# Shaping a minibinder against a tRNA-intron lyase

The target is a tRNA-intron lyase from Candidatus Altarchaeales, an enzyme that cuts introns out of precursor tRNA. The sequence used here may be one domain of it.

Target sequence: MKKVTGILSGTRILCRDKSTIEKYIFLGDEAKKLGGFSVIEGLYLIEKGTLEVYDKNRIINFATLLEKGKNLTRDENFYIKYVVFRDLMSKGYMPATGFKFGVDFRVYDKKEEIKTAKTYEKNEKNISHSSNRMHSKFLIKVVPEEYISSFPGIAGDIRLAKAVNKNLIYAVVDKDSDILYYGIDIAKI

The site combines a strand near the target's C-terminus with a neighbouring loop and helix. The 66-residue binder lays its fourth strand alongside the target strand, with its first helix close by.

Starting binder: GIEELKRYLLDFIARVMKGAQLLGEIDIEEIHLPDHSYLKLTTYIDFINADDDDIYKITIYVFYDN

Structure prediction before any mutation:
Amino acid sequence: MKKVTGILSGTRILCRDKSTIEKYIFLGDEAKKLGGFSVIEGLYLIEKGTLEVYDKNRIINFATLLEKGKNLTRDENFYIKYVVFRDLMSKGYMPATGFKFGVDFRVYDKKEEIKTAKTYEKNEKNISHSSNRMHSKFLIKVVPEEYISSFPGIAGDIRLAKAVNKNLIYAVVDKDSDILYYGIDIAKI
Amino acid sequence: GIEELKRYLLDFIARVMKGAQLLGEIDIEEIHLPDHSYLKLTTYIDFINADDDDIYKITIYVFYDN
Repeated sequence: MKKVTGILSGTRILCRDKSTIEKYIFLGDEAKKLGGFSVIEGLYLIEKGTLEVYDKNRIINFATLLEKGKNLTRDENFYIKYVVFRDLMSKGYMPATGFKFGVDFRVYDKKEEIKTAKTYEKNEKNISHSSNRMHSKFLIKVVPEEYISSFPGIAGDIRLAKAVNKNLIYAVVDKDSDILYYGIDIAKI
Repeated sequence: GIEELKRYLLDFIARVMKGAQLLGEIDIEEIHLPDHSYLKLTTYIDFINADDDDIYKITIYVFYDN
């Protein structure tokens, strides 16, 4: 099987064959315009056997790309964020960056995605706006199992999620890379 | 088992949400999807020493394949 070629440039992986990559990961309009995707997405695609990544004209493997991602982001939790990304993909979800919301990922509910995949006949105007109008329902913050927080920090995260009408989830990763997902919300009484 | 999952939820609350107090029993719901199922264990908490009177819903999601 021929692999797609990517070139590591800063914190992004540039790729000309976007149509092949879109079969495996979500590419937003900005990613399509810039021609690239994240290191986490690249790690996933390498592990799936879909992508080869080059840095300075040398092929690099999963371990090397992971180390470069850790160094480029200076994020001690970079690997567990990849572990959560992989887990969400394996469950059929489509995680995207949650950076604008101060979290790691934003995620669409797979159950609603299945329901909306049913077939509204679309005119061309609806195709451009309606079919791409999926709204993510979850904000995911990835933390290690030793994570300790206080009420002010958790309340801040909840307020951000509520302000954008999304559900907050902490993805807690243990030392064996097992994940538990904890949802937190204000009860509406 | 279910009892172990309840302990995970309570441990999460005690460890990461200091000052939280449970306001009821843990509710259990099973959700079935075409390619997998998951459990939702839900409880409600408040914070004894906070000035905030809000009640919070905490849920653990446990995924498994059929």

All structures and binding outcomes described here come from computation, not measurement. Each candidate carries one mutation, made on the best design so far and compared with it. Residues numbered up to 66 belong to the binder, and higher numbers to the target.

## The paired strands and the helix beside them

The first candidate is Thr59Phe, in the binder's fourth strand, where threonine makes a backbone hydrogen bond with target Gly183. Predicted binding is about the same, so threonine stays. Phenylalanine keeps the bond and rests against Gly183, while binder Tyr56 reaches Ile184. The extra contact apparently adds little to the backbone pairing.

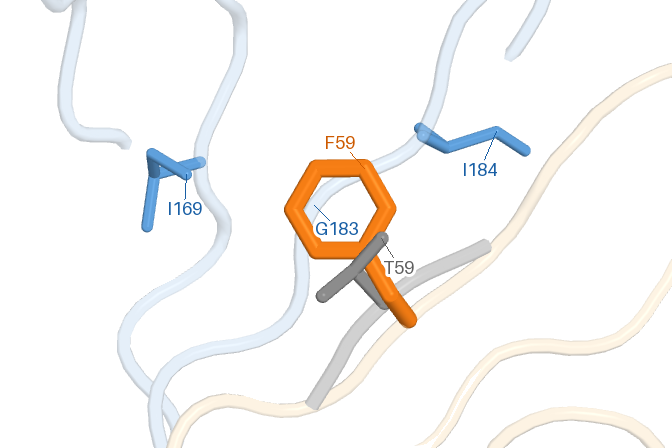
Thr59Phe near Ile169, Gly183 and Ile184, with the old side chain gray, the new one orange and target residues blue. The close-ups each come from a single predicted structure, whose polar contacts are dashed; the discussion ignores those that don't recur across predictions.

Tyr8Lys replaces a first-helix ring that lies against target Leu180. The result is a predicted gain, and Lys8 is carried forward. Lysine still touches Leu180, although binder Ile60 no longer does. Its hydrocarbon stem may supply enough packing while its charged tip stays in water, but the contacts do not clearly explain the gain.

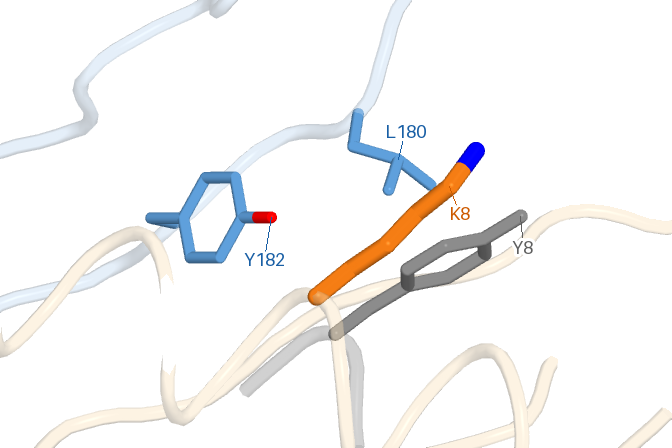
Tyr8Lys beside target Leu180 and Tyr182.

Near the end of the fourth strand, Phe63Tyr adds a hydroxyl to a ring that contacts target Lys91 and Tyr181. It is expected to make little difference and is set aside. Tyrosine retains only Lys91, and binder Tyr61 also stops packing against Tyr181, suggesting that this packing contributes little here.

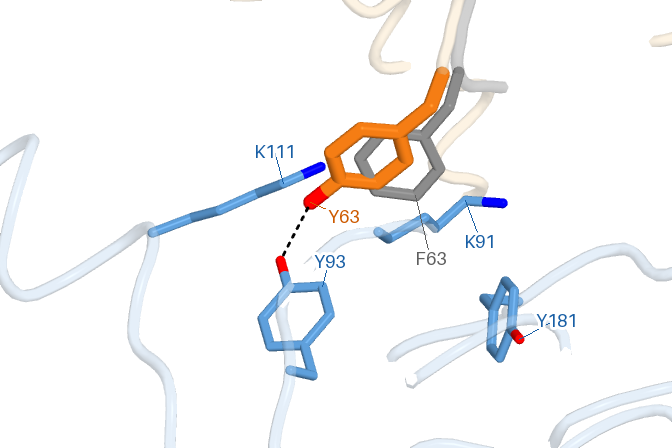
Phe63Tyr among target Lys91, Tyr93, Lys111 and Tyr181.

Phe63Pro takes the same ring away from Lys91 and Tyr181 altogether. Again the prediction hardly moves, and Phe63 stays. Proline has no stable target contact, and binder Tyr61 loses both its packing and its backbone bond with Tyr181. Proline often disrupts strands, so this end of the pairing probably bears little load in this pose.

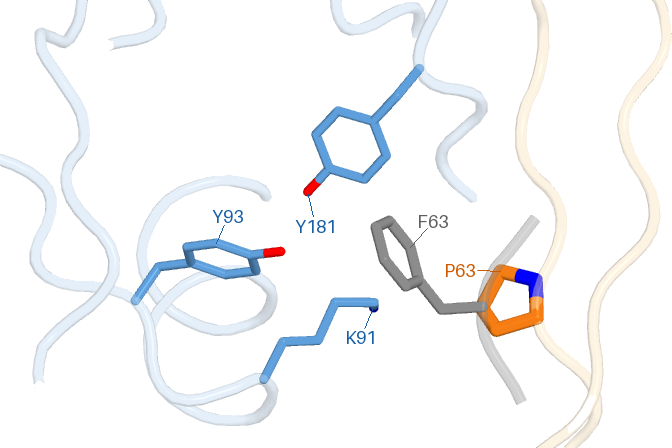
Phe63Pro with target Lys91, Tyr93 and Tyr181.

## Around target Phe151

Phe47Asp puts a small acid in the third strand, in place of a ring that touches target Phe151. This candidate is predicted to bind more tightly and becomes the best design so far. Aspartate still touches Phe151, and binder Met17 and Ala20 now join it, while Asp54 loses contact with Ile186. Removing the bulky ring may let the loop after the binder's helix settle around Phe151.

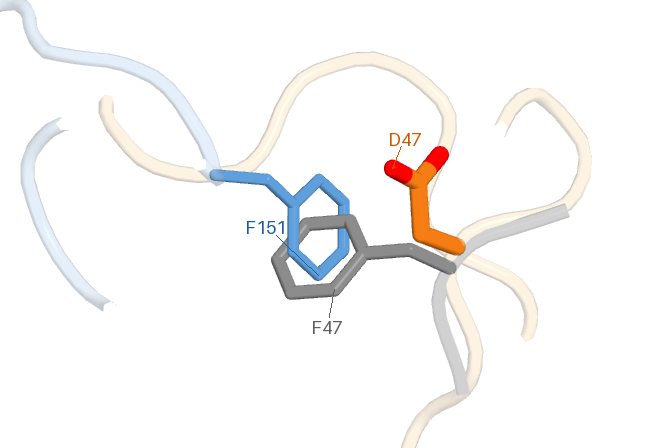
Phe47Asp next to target Phe151.

Val16Ala trims a helix residue that contacts target Tyr147, Ser149 and Ile154 and shares a backbone bond with Ser150. Predicted binding is essentially unchanged, so valine remains. Alanine keeps only Ile154, and the binder shifts, losing hydrogen bonds to Glu145 and Ala187. New contacts, including a salt bridge from binder Asp54 to Lys188, may offset the losses.

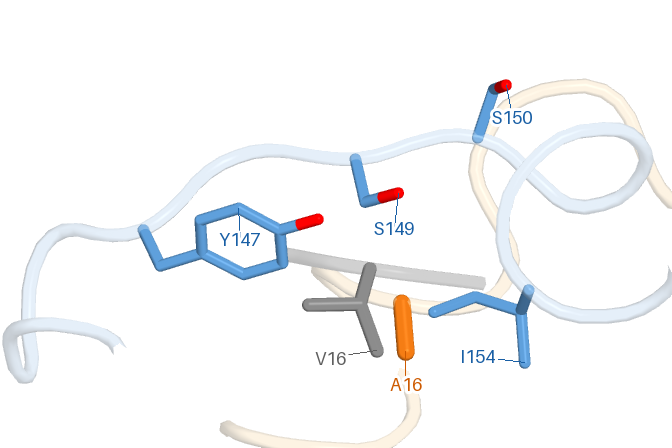
Val16Ala with target Tyr147, Ser149, Ser150 and Ile154.

Asp47Lys reverses the charge of the third-strand residue touching target Phe151. A large predicted loss follows. The binder cannot be placed reliably on the target, so there are no new contacts to interpret. A long, positive side chain may suit this spot poorly, though length and charge cannot be separated here.

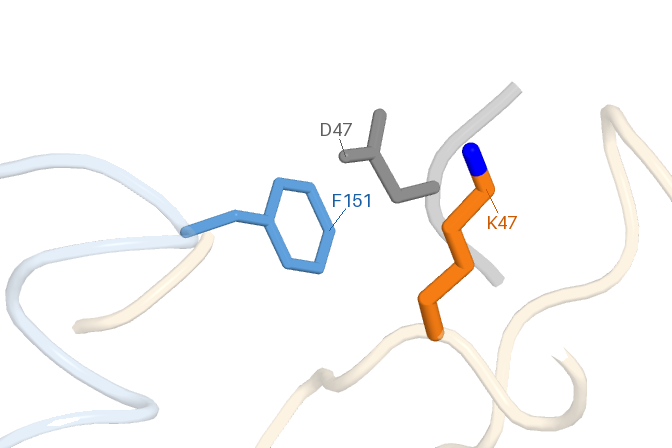
Asp47Lys beside target Phe151, with the variant laid onto the earlier design's pose.

In the loop after the helix, Gly19Val adds a branched side chain where glycine only grazes target Phe151. The mutation is expected to hurt badly. Valine does press against Phe151, but the binder moves. Its Lys8 trades Leu180 for a salt bridge with Glu145, and its Phe12 leaves Tyr170 and Val172. The loop may need glycine's small size or backbone freedom to seat the helix.

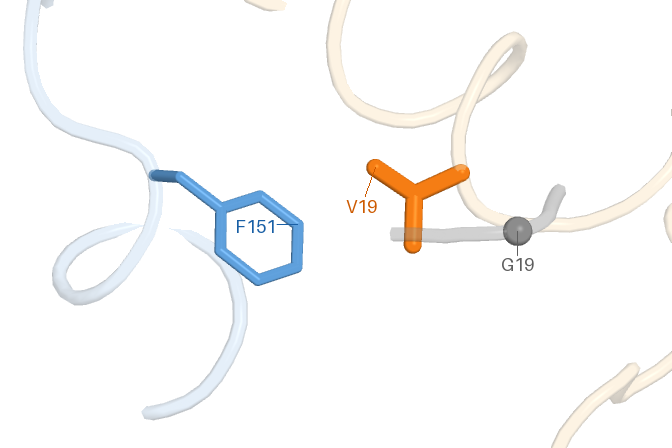
Gly19Val at target Phe151, with the old binder laid onto the new pose.

Met17Leu alters a residue of the same loop that lies against target Phe151 and Ile154. The candidate is predicted to bind more weakly and is dropped. Leucine keeps both partners, yet binder Phe12 loses Tyr170, Val16 loses Ile154, and Arg15 loses its backbone bond with Ser149. Unbranched, flexible methionine probably fits with less disturbance to its neighbours.

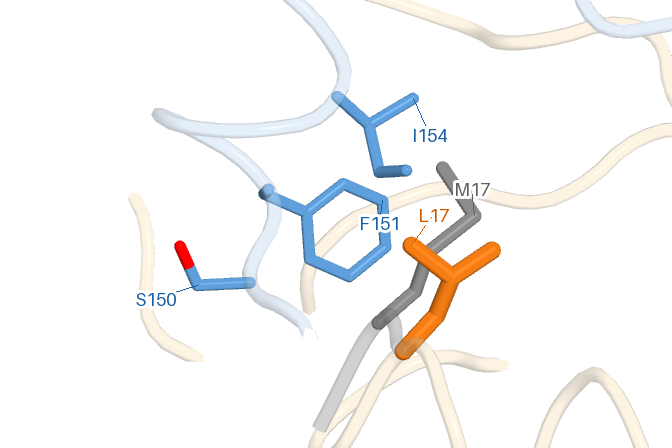
Met17Leu with target Ser150, Phe151 and Ile154.

## The strand beside target Leu180 and Tyr182

Val62Gln places a longer, polar side chain in the fourth strand, where valine scarcely reaches target Leu180. The predicted gain is large, and Gln62 joins Lys8 and Asp47 in the best design so far. Glutamine lies against Leu180 and Tyr182 and hydrogen-bonds to Tyr182.

The pose also changes, with the strand pairing now two residues along from where it started: binder Thr59 pairs with Asp185, and Tyr61 with Gly183. Binder Lys18 gains contact with Ile148 and a backbone bond with Phe151, while Ala20 leaves Phe151. Glutamine's reach and amide group may favor this alignment, so the benefit probably extends beyond its own hydrogen bond.

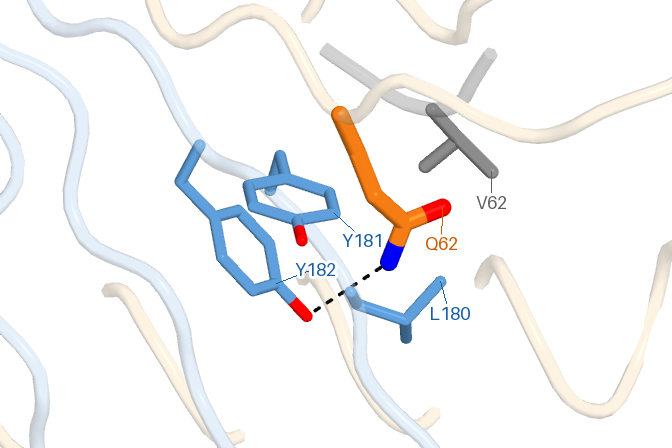
Val62Gln with target Leu180, Tyr181 and Tyr182, the old binder laid onto the new pose.

Next door, Tyr61Met changes the residue whose backbone bonds with target Gly183. Much weaker binding is predicted. Methionine pairs with Tyr181 instead, as in the earlier alignment. Binder Lys18 loses Ile148 and Phe151, and Lys8 loses a salt bridge with Asp174. Tyrosine is well suited to strands and may help hold the newer alignment, even without steady side-chain contact with the target.

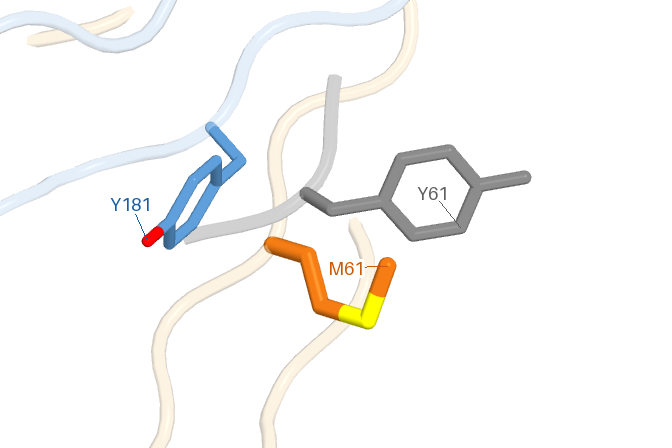
Tyr61Met near target Tyr181, with the old binder laid onto the new pose.

## The loop facing target Ile148

Lys18Leu swaps a loop residue that touches target Ile148 and makes backbone bonds with Ser149 and Phe151. This brings a large predicted loss, and no dependable pose emerges. Although leucine could in principle pack against isoleucine, its branching or lack of charge may disfavor the loop shape that presents those backbone groups.

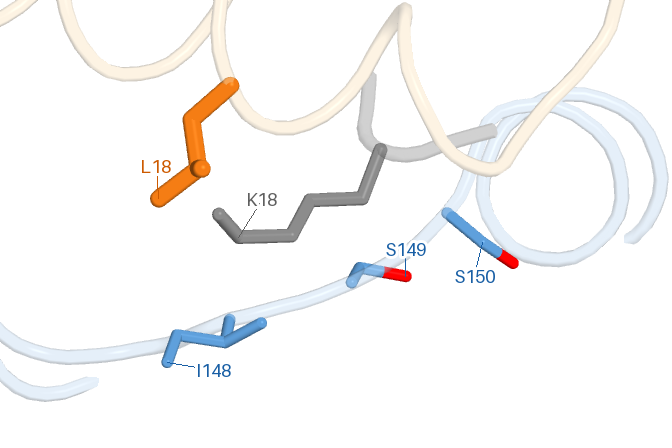
Lys18Leu with target Ile148, Ser149 and Ser150, the variant laid onto the earlier design's pose.

Lys18Gly removes the side chain that rests on Ile148 entirely. It too is expected to hurt greatly, so lysine stays. Glycine merely brushes Phe151, both backbone bonds disappear, and binder Ile55 returns to its earlier partner, Ala187. Together, the two substitutions suggest that bonds made by the backbone can still depend on the side chain attached to it.

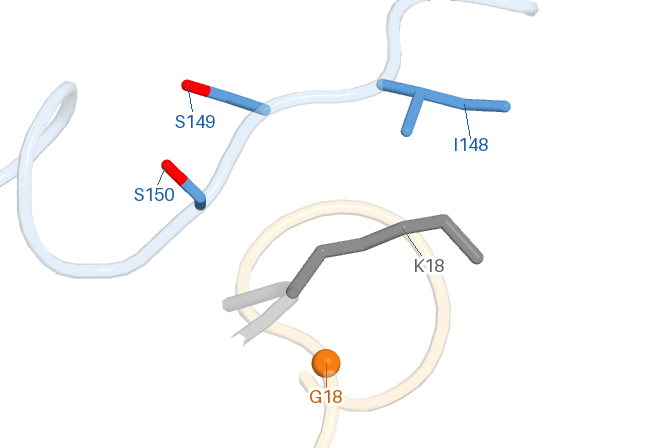
Lys18Gly with target Ile148, Ser149 and Ser150.

## The middle of the paired strands

Thr59Tyr introduces a ring where threonine now makes a backbone bond with target Asp185. The candidate is predicted to bind far more weakly. Tyrosine contacts Ile169 and Gly183 and pairs with Gly183, while the binder's helix shifts, with Leu5 leaving Leu180 and Leu9 leaving Tyr182. A ring here may prefer the earlier alignment, which would explain why phenylalanine is tolerated in the starting design.

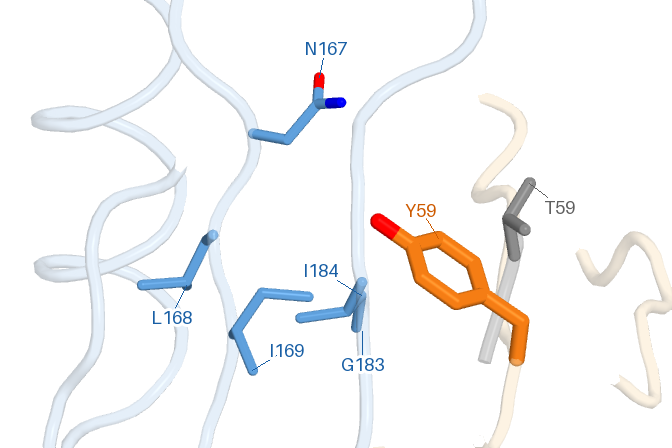
Thr59Tyr near target Ile169, Gly183 and Ile184, with the old binder laid onto the new pose.

Thr59Ile makes the same partner of Asp185 nonpolar. The prediction is about level, and threonine is retained. Isoleucine preserves the backbone bond, binder Tyr61 gains a hydrogen bond to Asp185, and Val16 loses Ser149. Both threonine and isoleucine branch at the first side-chain carbon, so that shape may matter more than the hydroxyl.

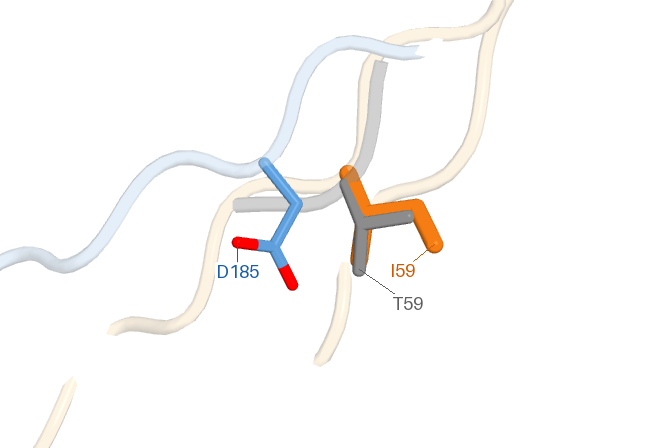
Thr59Ile opposite target Asp185.

## The hydrophobic surface between target loop and strand

Val16Asn brings an amide to the helix position that contacts target Tyr147, Ser149 and Ile154. A predicted loss results. Asparagine hydrogen-bonds to the backbone of Ser149 and pairs its own backbone with Phe151, but valine's packing is gone, and in the shifted pose binder Lys18 leaves Ile148. Since alanine is tolerated in an earlier design, polarity seems a likelier problem than lost packing alone.

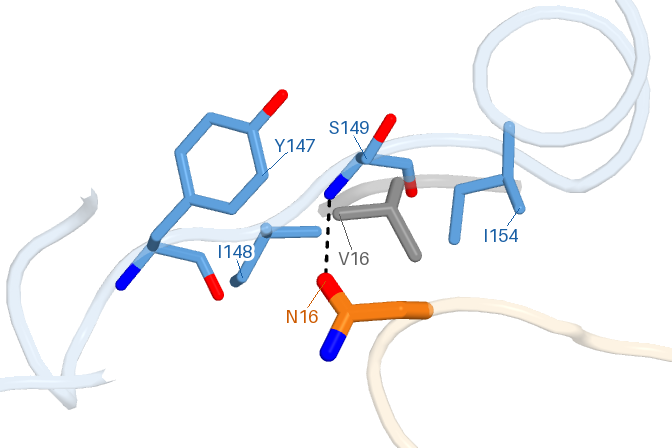
Val16Asn among target Tyr147, Ile148, Ser149 and Ile154.

Phe12Leu shrinks a helix residue whose ring spans target Tyr170, Val172, Tyr182 and Ile184. The mutation is expected to hurt and is not kept. Of those partners leucine retains only Tyr182, adding Ile148, and binder Lys8 loses Leu180. Leucine is hydrophobic but probably too small to cover this broad patch.

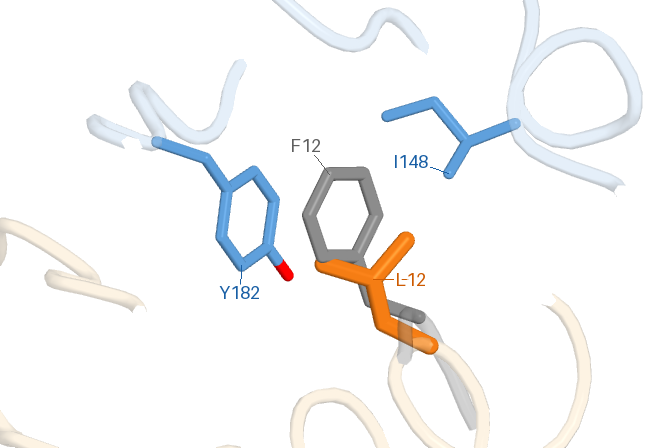
Phe12Leu with target Ile148 and Tyr182, the old binder laid onto the new pose.

Tyr56Met replaces a fourth-strand ring that sits against target Phe151, Ile186 and Lys188. The predicted loss is large, so tyrosine stays. Methionine touches Phe151, Ile154, Ala155, Ile158 and Ile186, but binder Val16 loses Ser149 and Lys18 loses its backbone bond with Phe151. The rigid ring may support the neighbouring loop contacts in a way that a flexible chain cannot, despite its wider packing.

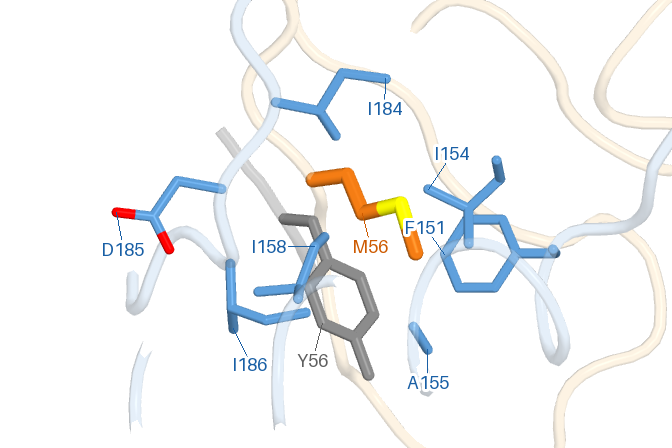
Tyr56Met near target Phe151, Ile154, Ala155, Ile158 and Ile186, with the old binder laid onto the new pose.

## The whole interface

The best design overall is Tyr8Lys + Phe47Asp + Val62Gln. It is predicted to bind far more tightly than the start, and its interface is modelled with confidence.

Final binder: GIEELKRKLLDFIARVMKGAQLLGEIDIEEIHLPDHSYLKLTTYIDDINADDDDIYKITIYQFYDN

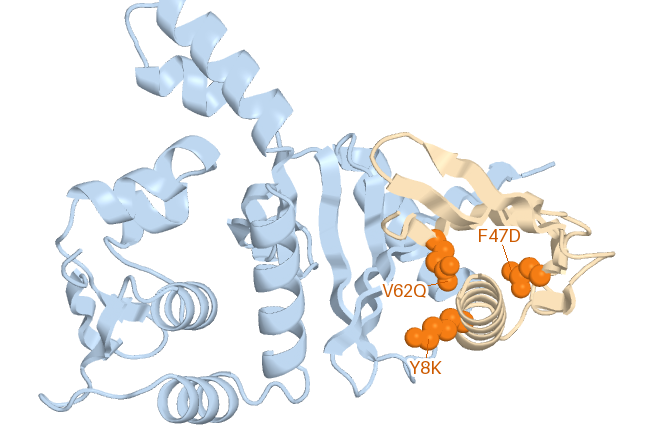
The final complex, with the target pale blue, the binder pale orange and side chains that differ from the start as orange spheres.

The predictions favor a binder strand paired along target Tyr181 to Ile189, in the alignment that comes with Gln62 hydrogen-bonding to Tyr182. Within that strand they favor tyrosine at 56 and 61 and a compact, branched residue at 59. The helix does best with a broad aromatic ring at 12, a small nonpolar residue at 16, and lysine at 8, which forms a salt bridge with target Asp174 in the final pose. Around target Phe151, the preferred binder residues are flexible Met17, Lys18 with its backbone bonds, Gly19 and the small, acidic Asp47.

The predictions argue against lysine at 47, asparagine at 16, leucine at 12, methionine at 56 or 61, and tyrosine at 59 in the final alignment, as well as every substitution tried at 17 to 19. Above all, they favor side chains that let strand, helix and loop sit on the target together, over those that add local contact while unsettling the rest.